Nanobody changes against a bacterial DUF1330 domain-containing protein

Target, a bacterial DUF1330 domain-containing protein: MTAPAYLLVEMKISDPERYKQYMAEAPAAVKAAGGEYLVRGGRHECLEGDWNPARVAMLRFPSYEAAKSFYDGQMYRAARVHRQDATDYFNMVLVEGVDAPV

Starting nanobody, numbered sequentially along its chain: QVQLVESGGGLVQAGGSLRLSCAASGFIPNIMWDAWYRQAPGKEREWVAAIIADDGSTKYADSVKGRFTISRDNAKNTVYLQMNSLKPEDTAVYYCYVQAVDEYWGQGTQVTVSA

Predicted structure:
Amino acid sequence: MTAPAYLLVEMKISDPERYKQYMAEAPAAVKAAGGEYLVRGGRHECLEGDWNPARVAMLRFPSYEAAKSFYDGQMYRAARVHRQDATDYFNMVLVEGVDAPV
Amino acid sequence: QVQLVESGGGLVQAGGSLRLSCAASGFIPNIMWDAWYRQAPGKEREWVAAIIADDGSTKYADSVKGRFTISRDNAKNTVYLQMNSLKPEDTAVYYCYVQAVDEYWGQGTQVTVSA
Repeated sequence: MTAPAYLLVEMKISDPERYKQYMAEAPAAVKAAGGEYLVRGGRHECLEGDWNPARVAMLRFPSYEAAKSFYDGQMYRAARVHRQDATDYFNMVLVEGVDAPV
Repeated sequence: QVQLVESGGGLVQAGGSLRLSCAASGFIPNIMWDAWYRQAPGKEREWVAAIIADDGSTKYADSVKGRFTISRDNAKNTVYLQMNSLKPEDTAVYYCYVQAVDEYWGQGTQVTVSA
């Protein structure tokens, strides 16, 4: 069994028109790599500490390698161009999940 | 099915004002931004204004800056476009737009600005 992996994303959109094209193309790249959105701008709340993101997304991939291939792949690279200069910030962290027992 | 319904269009003289409204028929979760687009006869649809859900910040096309104001009433689930100092070139069908996980379009409302 291969442990799943997650992309933890925070961003603040500054240019909706540019960001719209990224949103039109990115889901296909996610699907092609076997990924899925778990959180896509859902309600969020800072319960402790100083982290107050404007918007949060979370994606799951079948493995760390699948998530890396998504990020480095041609489909996502093409989509990613459209979000350049369309956000005040865009932070994305790849995290390996816990492994399932065998 | 959630639908967007525009209202408030009509005929107005140059220099006049109109306020467009866009109401959603139901709940749309996790809205990222609301926007207005317009399409004049013989032209492509163009973006006019947007309001970003996260912080309420607004953006405008250069052709309408200082004359148009987009706003949102969250309690009424309604987006507005206040159009002041209207010009004949503002004549178009105006479309309400919501971006969430999916995108939603209204059917449009006609605005006609006479000289």

All structures and shifts in binding described here are computed predictions, and none has been checked by measurement.

Trial 1. Q: What happens when the starting nanobody, the first baseline, has alanine 53 changed to tyrosine in CDR2?
A: The change is predicted to be harmless, with no real gain, and the baseline stays. Alanine only grazes the target's Arg55, and the much larger ring does no more, suggesting that this position lies at the edge of the interface.

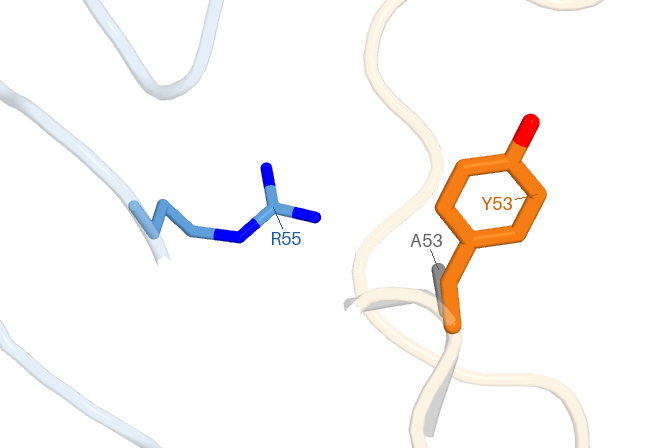
Alanine 53 to tyrosine beside target Arg55, with the old side chain gray, the new one orange and target residues blue. Throughout, dashed lines are the polar contacts of just the one model drawn; only those that persist from model to model count as bonds in the text.

Trial 2. Q: What about asparagine 30 to glycine and methionine 32 to leucine in CDR1, with aspartate 54 to glutamate in CDR2?
A: Predicted affinity decreases sharply, so the baseline stands. Asn30 rests against target Gly41 and Gly42, whereas glycine just brushes Gly41. Leu32 loses methionine's contact with target Tyr19, and Glu54 forms its salt bridge with target Lys12 instead of Arg55. The nanobody's Ile31 also loses its backbone hydrogen bond to Arg55. Any of these losses could contribute.

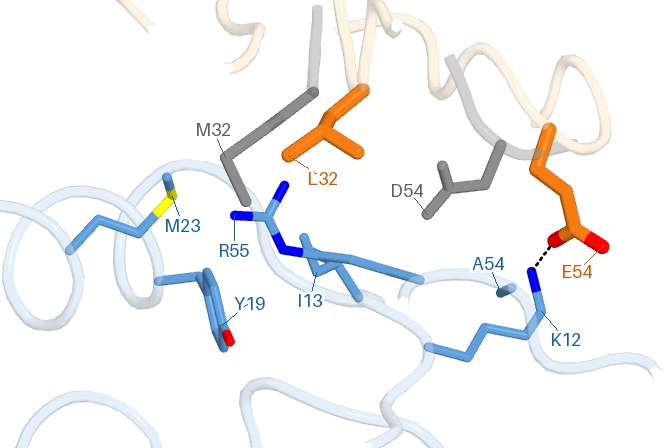
Methionine 32 to leucine and aspartate 54 to glutamate, with target Lys12, Tyr19, Met23 and Arg55.

Trial 3. Q: How does the nanobody fare with tryptophan 33 to isoleucine in CDR1, plus tyrosine 97 to glutamate and valine 101 to tryptophan in CDR3?
A: It is far inferior by the score and is dropped. Trp33 spreads across target Ile13, Pro16, Tyr19, Lys20 and Met23, while the smaller isoleucine reaches only Pro16. Glu97 makes a salt bridge with target Lys20, and Trp101 adds target Tyr37 to valine's contact with Arg40. These gains probably cannot replace the broad indole surface, though no change is tested alone.

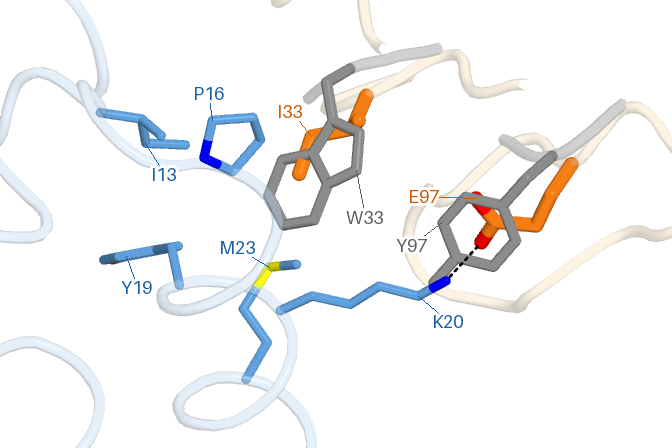
Tryptophan 33 to isoleucine and tyrosine 97 to glutamate, with target Ile13, Pro16, Tyr19, Lys20 and Met23.

Trial 4. Q: What does alanine 53 to glycine do?
A: Predicted affinity is about level, and the baseline is unchanged. Glycine skims target Arg55 as alanine does, although neighboring Ile52 slips off target Ser14. Since both tyrosine and glycine are tolerated, side-chain size seems to matter little here.

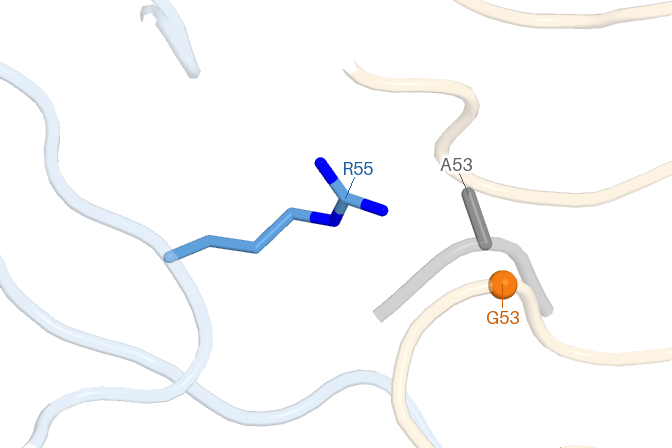
Alanine 53 to glycine, near target Arg55.

Trial 5. Q: What follows from isoleucine 31 to tyrosine, alanine 50 to threonine and tyrosine 97 to glycine, one in each CDR?
A: The set is predicted to impair binding and is not kept. Tyr31 retains the hydrogen bond to target Arg55, which uses the backbone, and Thr50 meets target Pro16 as alanine does. Gly97, however, has no ring to lay against target Lys20, a plausible cost. The nanobody's Trp33 also loses target Tyr19, and Ile52 loses target Ser14.

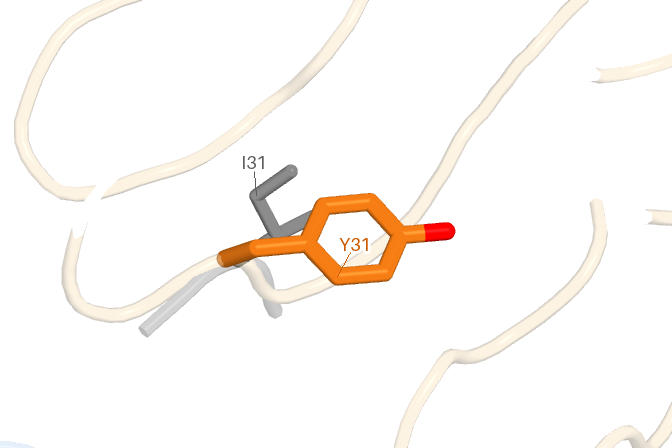
Isoleucine 31 to tyrosine, with no target residue close enough to be drawn.

Trial 6. Q: What is the effect of proline 29 to aspartate, methionine 32 to leucine and aspartate 34 to glutamate in CDR1, with glutamine 99 to methionine in CDR3?
A: Together they are predicted to be harmful, and the baseline holds. Positions 29 and 34 make no lasting target contact before or after. Leu32 trades target Tyr19 for Ile13, and Met99 lies against target Met23 just as glutamine does. These small shifts do not explain the decline.

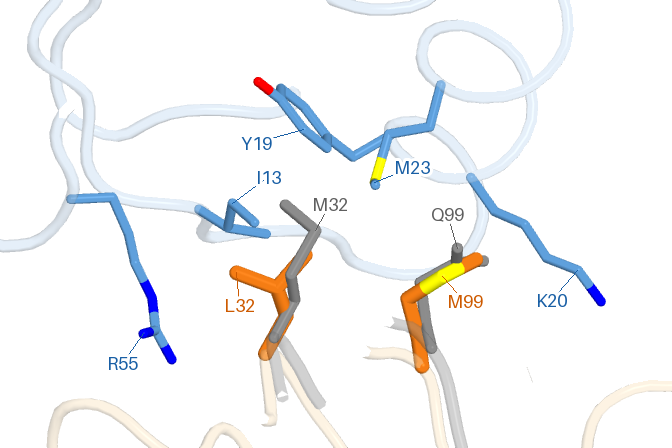
Methionine 32 to leucine and glutamine 99 to methionine, with target Ile13, Tyr19, Met23 and Arg55.

Trial 7. Q: And methionine 32 to leucine with two CDR2 changes, aspartate 55 to glycine and lysine 59 to leucine?
A: Predicted affinity decreases steeply, and the variant is discarded. It cannot be placed reliably on the target, so its contacts are unknown. In the baseline, Asp55 forms a salt bridge with target Lys12, and Lys59 lightly touches target Ser14 and Pro16. Removing the acid may matter, but the other changes could share the blame.

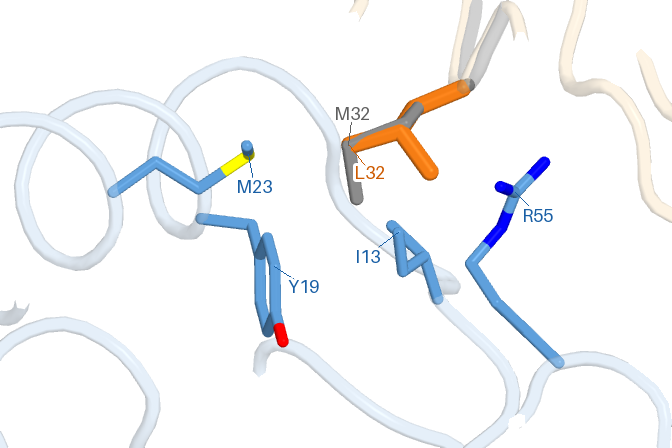
Methionine 32 to leucine, laid onto the baseline's pose, with target Ile13, Tyr19, Met23 and Arg55.

Trial 8. Q: What comes of alanine 53 to valine, aspartate 54 to asparagine and valine 101 to proline?
A: The trio is predicted to be very harmful and is set aside. No dependable binding arrangement emerges. Asparagine lacks the charge that pairs Asp54 with target Arg55, and proline may constrain CDR3 where Val101 meets target Arg40. Both look likelier causes than valine at the tolerant position 53.

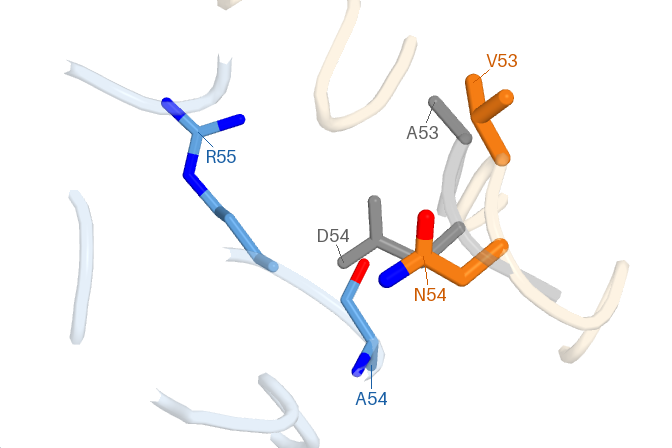
Aspartate 54 to asparagine and alanine 53 to valine, with target Ala54 and Arg55.

Trial 9. Q: What about isoleucine 52 to methionine in CDR2, with glutamine 99 to methionine, valine 101 to leucine and aspartate 102 to tyrosine in CDR3?
A: Predicted affinity increases, and all four enter the baseline. Isoleucine contacts target Ser14 and Pro16, while the longer, flexible methionine contacts Ile13 and Pro16, a more hydrophobic pair. Met99 and Leu101 keep their predecessors' partners, target Met23 and Arg40, and position 102 stays clear. The nanobody's Asp54 switches its salt bridge from target Arg55 to Lys12, Lys59 settles against target Pro16, and Met32 leaves target Tyr19. This trial cannot divide the credit.

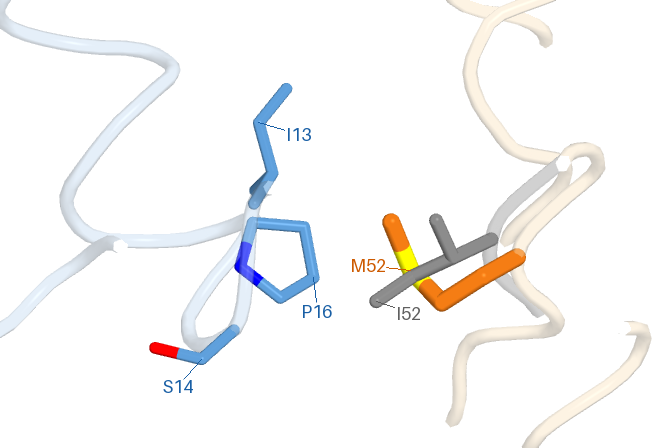
Isoleucine 52 to methionine, with target Ile13, Ser14 and Pro16.

Trial 10. Q: How does methionine 52 to lysine turn out?
A: It is predicted to impair binding severely, so Met52 stays. The variant finds no trustworthy fit on the target. Lysine is similarly long and flexible, but its positive charge probably suits neither the hydrophobic surface of target Ile13 and Pro16 nor the nearby target Lys12.

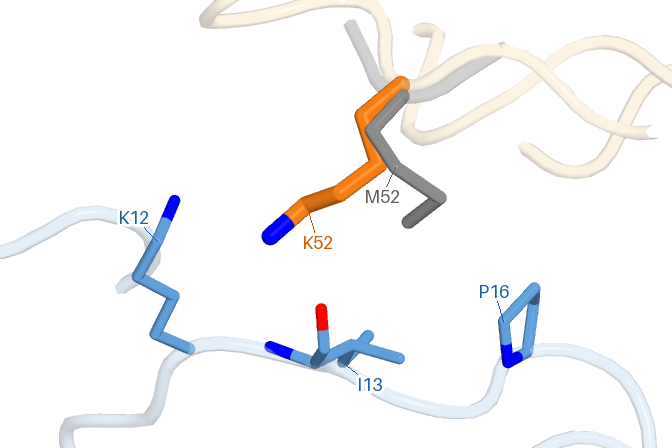
Methionine 52 to lysine, laid onto the baseline's pose, with target Lys12, Ile13 and Pro16.

Trial 11. Q: What happens with methionine 32 to alanine?
A: This change is predicted to be helpful and joins the baseline. Methionine presses against target Met23 and Arg55, whereas alanine scarcely reaches Arg55. Meanwhile, the nanobody's Asn30 gains a hydrogen bond to the backbone of target Arg40, and Met99 gains contact with target Lys20. A small side chain may let the surrounding loops seat better.

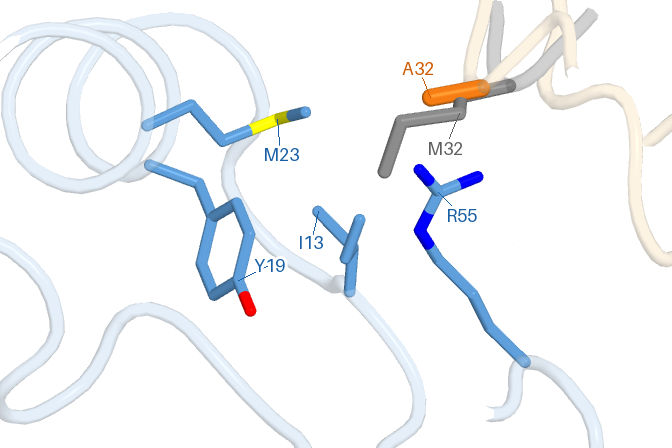
Methionine 32 to alanine, with target Ile13, Tyr19, Met23 and Arg55.

Trial 12. Q: What results from asparagine 30 to tyrosine, tryptophan 33 to glutamate and aspartate 55 to tryptophan?
A: The variant is greatly inferior by the score, and the baseline remains. No credible complex is predicted. The changes remove Asn30, which bonds to target Arg40, the acid paired with target Lys12, and the indole covering the target's largely hydrophobic patch around Pro16. Each is a plausible cause.

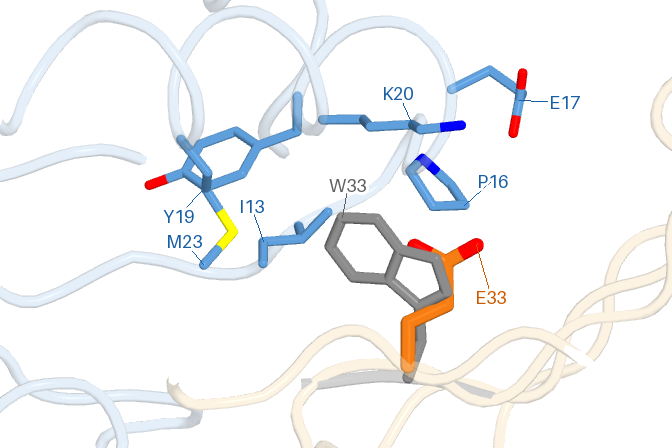
Tryptophan 33 to glutamate, laid onto the baseline's pose, with target Ile13, Pro16, Tyr19, Lys20 and Met23.

Trial 13. Q: What if glycine 56 to aspartate in CDR2 accompanies three reversions, methionine 99 to glutamine, leucine 101 to valine and tyrosine 102 to aspartate?
A: The set is predicted to be harmless but no better, and is not adopted. Gln99 keeps target Met23 but loses Lys20, Val101 only brushes target Arg40, and Asn30 loses its hydrogen bond to that residue. Positions 56 and 102 remain out of contact. Undoing three changes from trial 9 costs so little that Met52 seems the likeliest source of that gain, although the background now differs.

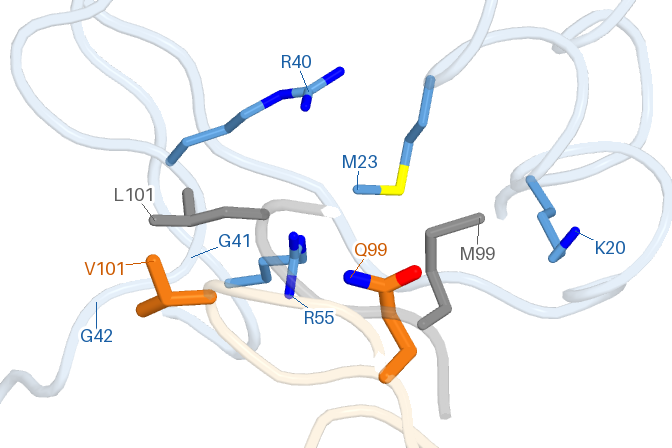
Methionine 99 to glutamine and leucine 101 to valine, with target Lys20, Met23, Arg40, Gly41 and Gly42.

Trial 14. Q: What is the result of proline 29 to aspartate, tyrosine 97 to phenylalanine and alanine 100 to glycine?
A: They are predicted to improve binding and are carried into the baseline. Phe97 keeps a ring against target Lys20 without tyrosine's hydroxyl. Position 29 still makes no stable contact, and CDR3 position 100 still grazes target Met23. The nanobody's framework Tyr37 loses its hydrogen bond to Lys20, and Met99 loses touch with that lysine too. The contacts leave the gain unexplained.

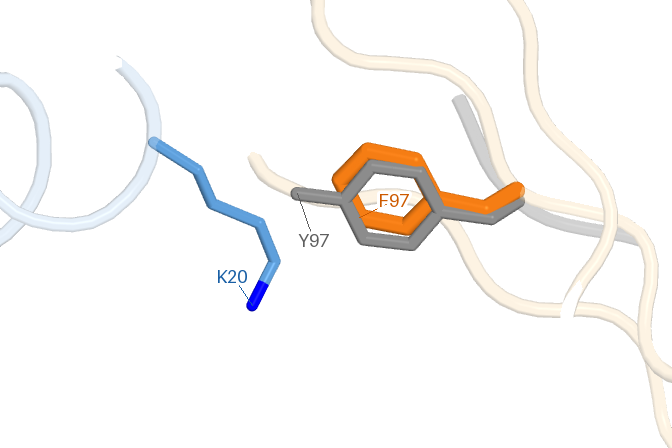
Tyrosine 97 to phenylalanine, beside target Lys20.

Trial 15. Q: How about methionine 52 to leucine, phenylalanine 97 to aspartate, methionine 99 to isoleucine and glycine 100 to serine?
A: Predicted affinity decreases greatly, and none is kept. Leu52 retains target Ile13 and Pro16, Ile99 adds target Lys20 to Met23, and Ser100 still skims Met23. Asp97 replaces ring contact with a salt bridge to Lys20, while Asn30 and Leu101 both lose hydrogen bonds to target Arg40. As in trial 3, an acid at 97 accompanies a large decline, hinting that a ring along the lysine's carbon chain serves better.

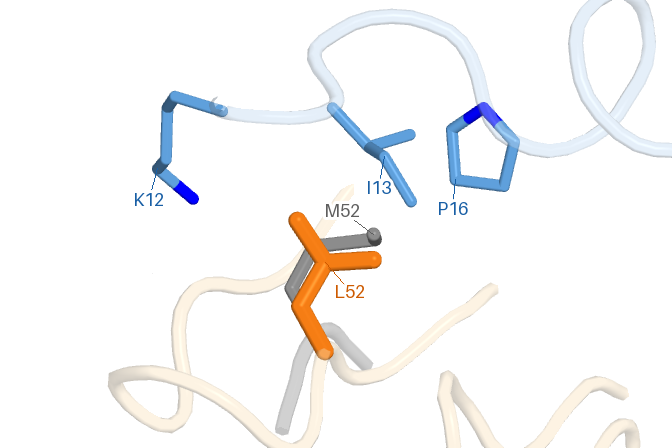
Methionine 52 to leucine, with target Lys12, Ile13 and Pro16.

Trial 16. Q: What does methionine 52 to arginine do?
A: It is predicted to be strongly harmful, so methionine is retained. Arginine gives up hydrophobic contact with target Ile13 and Pro16, hydrogen-bonds to the Ile13 backbone and puts its positive charge beside target Lys12. The nanobody's Asp54 loses its salt bridge to Lys12, and Lys59 leaves target Ser14 and Pro16 for Asp15. Charge repulsion and lost packing would fit both this result and the lysine trial.

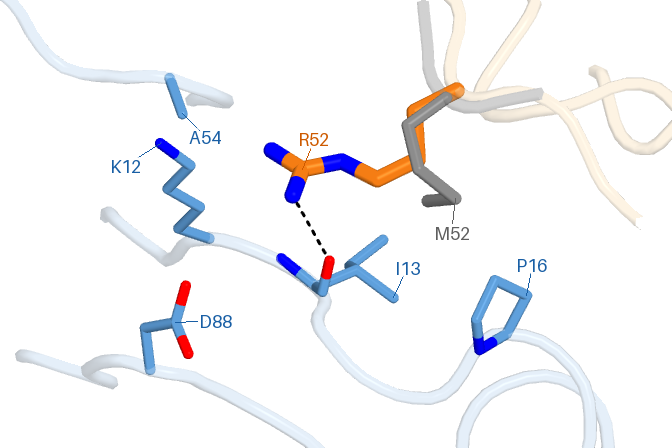
Methionine 52 to arginine, with target Lys12, Ile13 and Pro16.

Trial 17. Q: What happens with alanine 32 to glutamine, tryptophan 33 to tyrosine, alanine 50 to valine and lysine 59 to serine?
A: The combination is predicted to impair binding heavily and is rejected. Its placement is too uncertain to show new contacts. Glutamine restores bulk at 32, tyrosine offers a smaller ring than Trp33, and valine enlarges a residue beside target Pro16. Serine removes Lys59, which hydrogen-bonds to the backbone of target Ser14. Their effects cannot be separated.

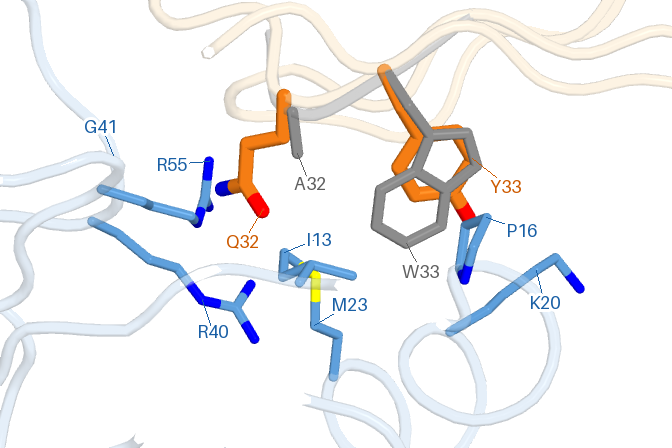
Tryptophan 33 to tyrosine and alanine 32 to glutamine, laid onto the baseline's pose, with target Pro16, Lys20, Met23 and Arg55.

The best design overall carries the changes from trials 9, 11 and 14, and is far superior to the start by the score, with a confidently predicted interface: QVQLVESGGGLVQAGGSLRLSCAASGFIDNIAWDAWYRQAPGKEREWVAAIMADDGSTKYADSVKGRFTISRDNAKNTVYLQMNSLKPEDTAVYYCFVMGLYEYWGQGTQVTVSA

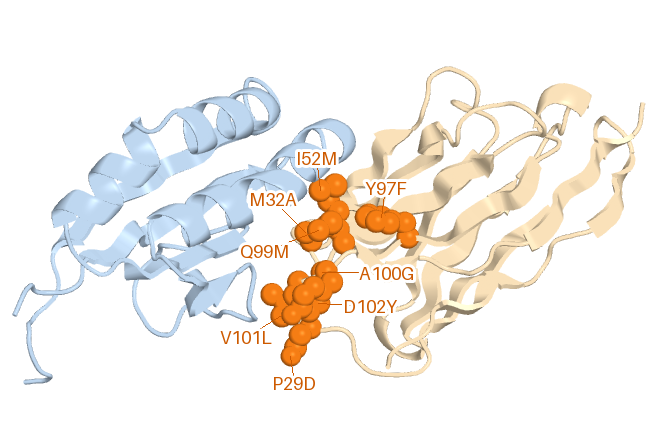
The final complex, with the target pale blue, the nanobody pale orange and side chains that differ from the start as orange spheres.

The predictions favor a nanobody that covers the target's Ile13 and the helix face from Pro16 to Met23 with hydrophobic side chains. Trp33 makes the broadest contact, Met52 covers target Ile13 and Pro16, and Phe97 lies against target Lys20. A small residue is favored at 32, while position 53 tolerates very different sizes.

Polar contacts surround this core. Asp54 and Asp55 pair with target Lys12, Glu103 pairs with target Lys20, and Lys59 bonds to the backbone of target Ser14. Framework Tyr37 and Trp47 meet target Glu17. Asn30 and the backbone of Leu101 hydrogen-bond to target Arg40, though the side chains at 99 and 101 appear to have some latitude.

The clearest thing to avoid is a positive charge at 52. The predictions also disfavor replacing Trp33, losing the ring at 97 or removing either CDR2 acid, although that evidence comes only from combined changes.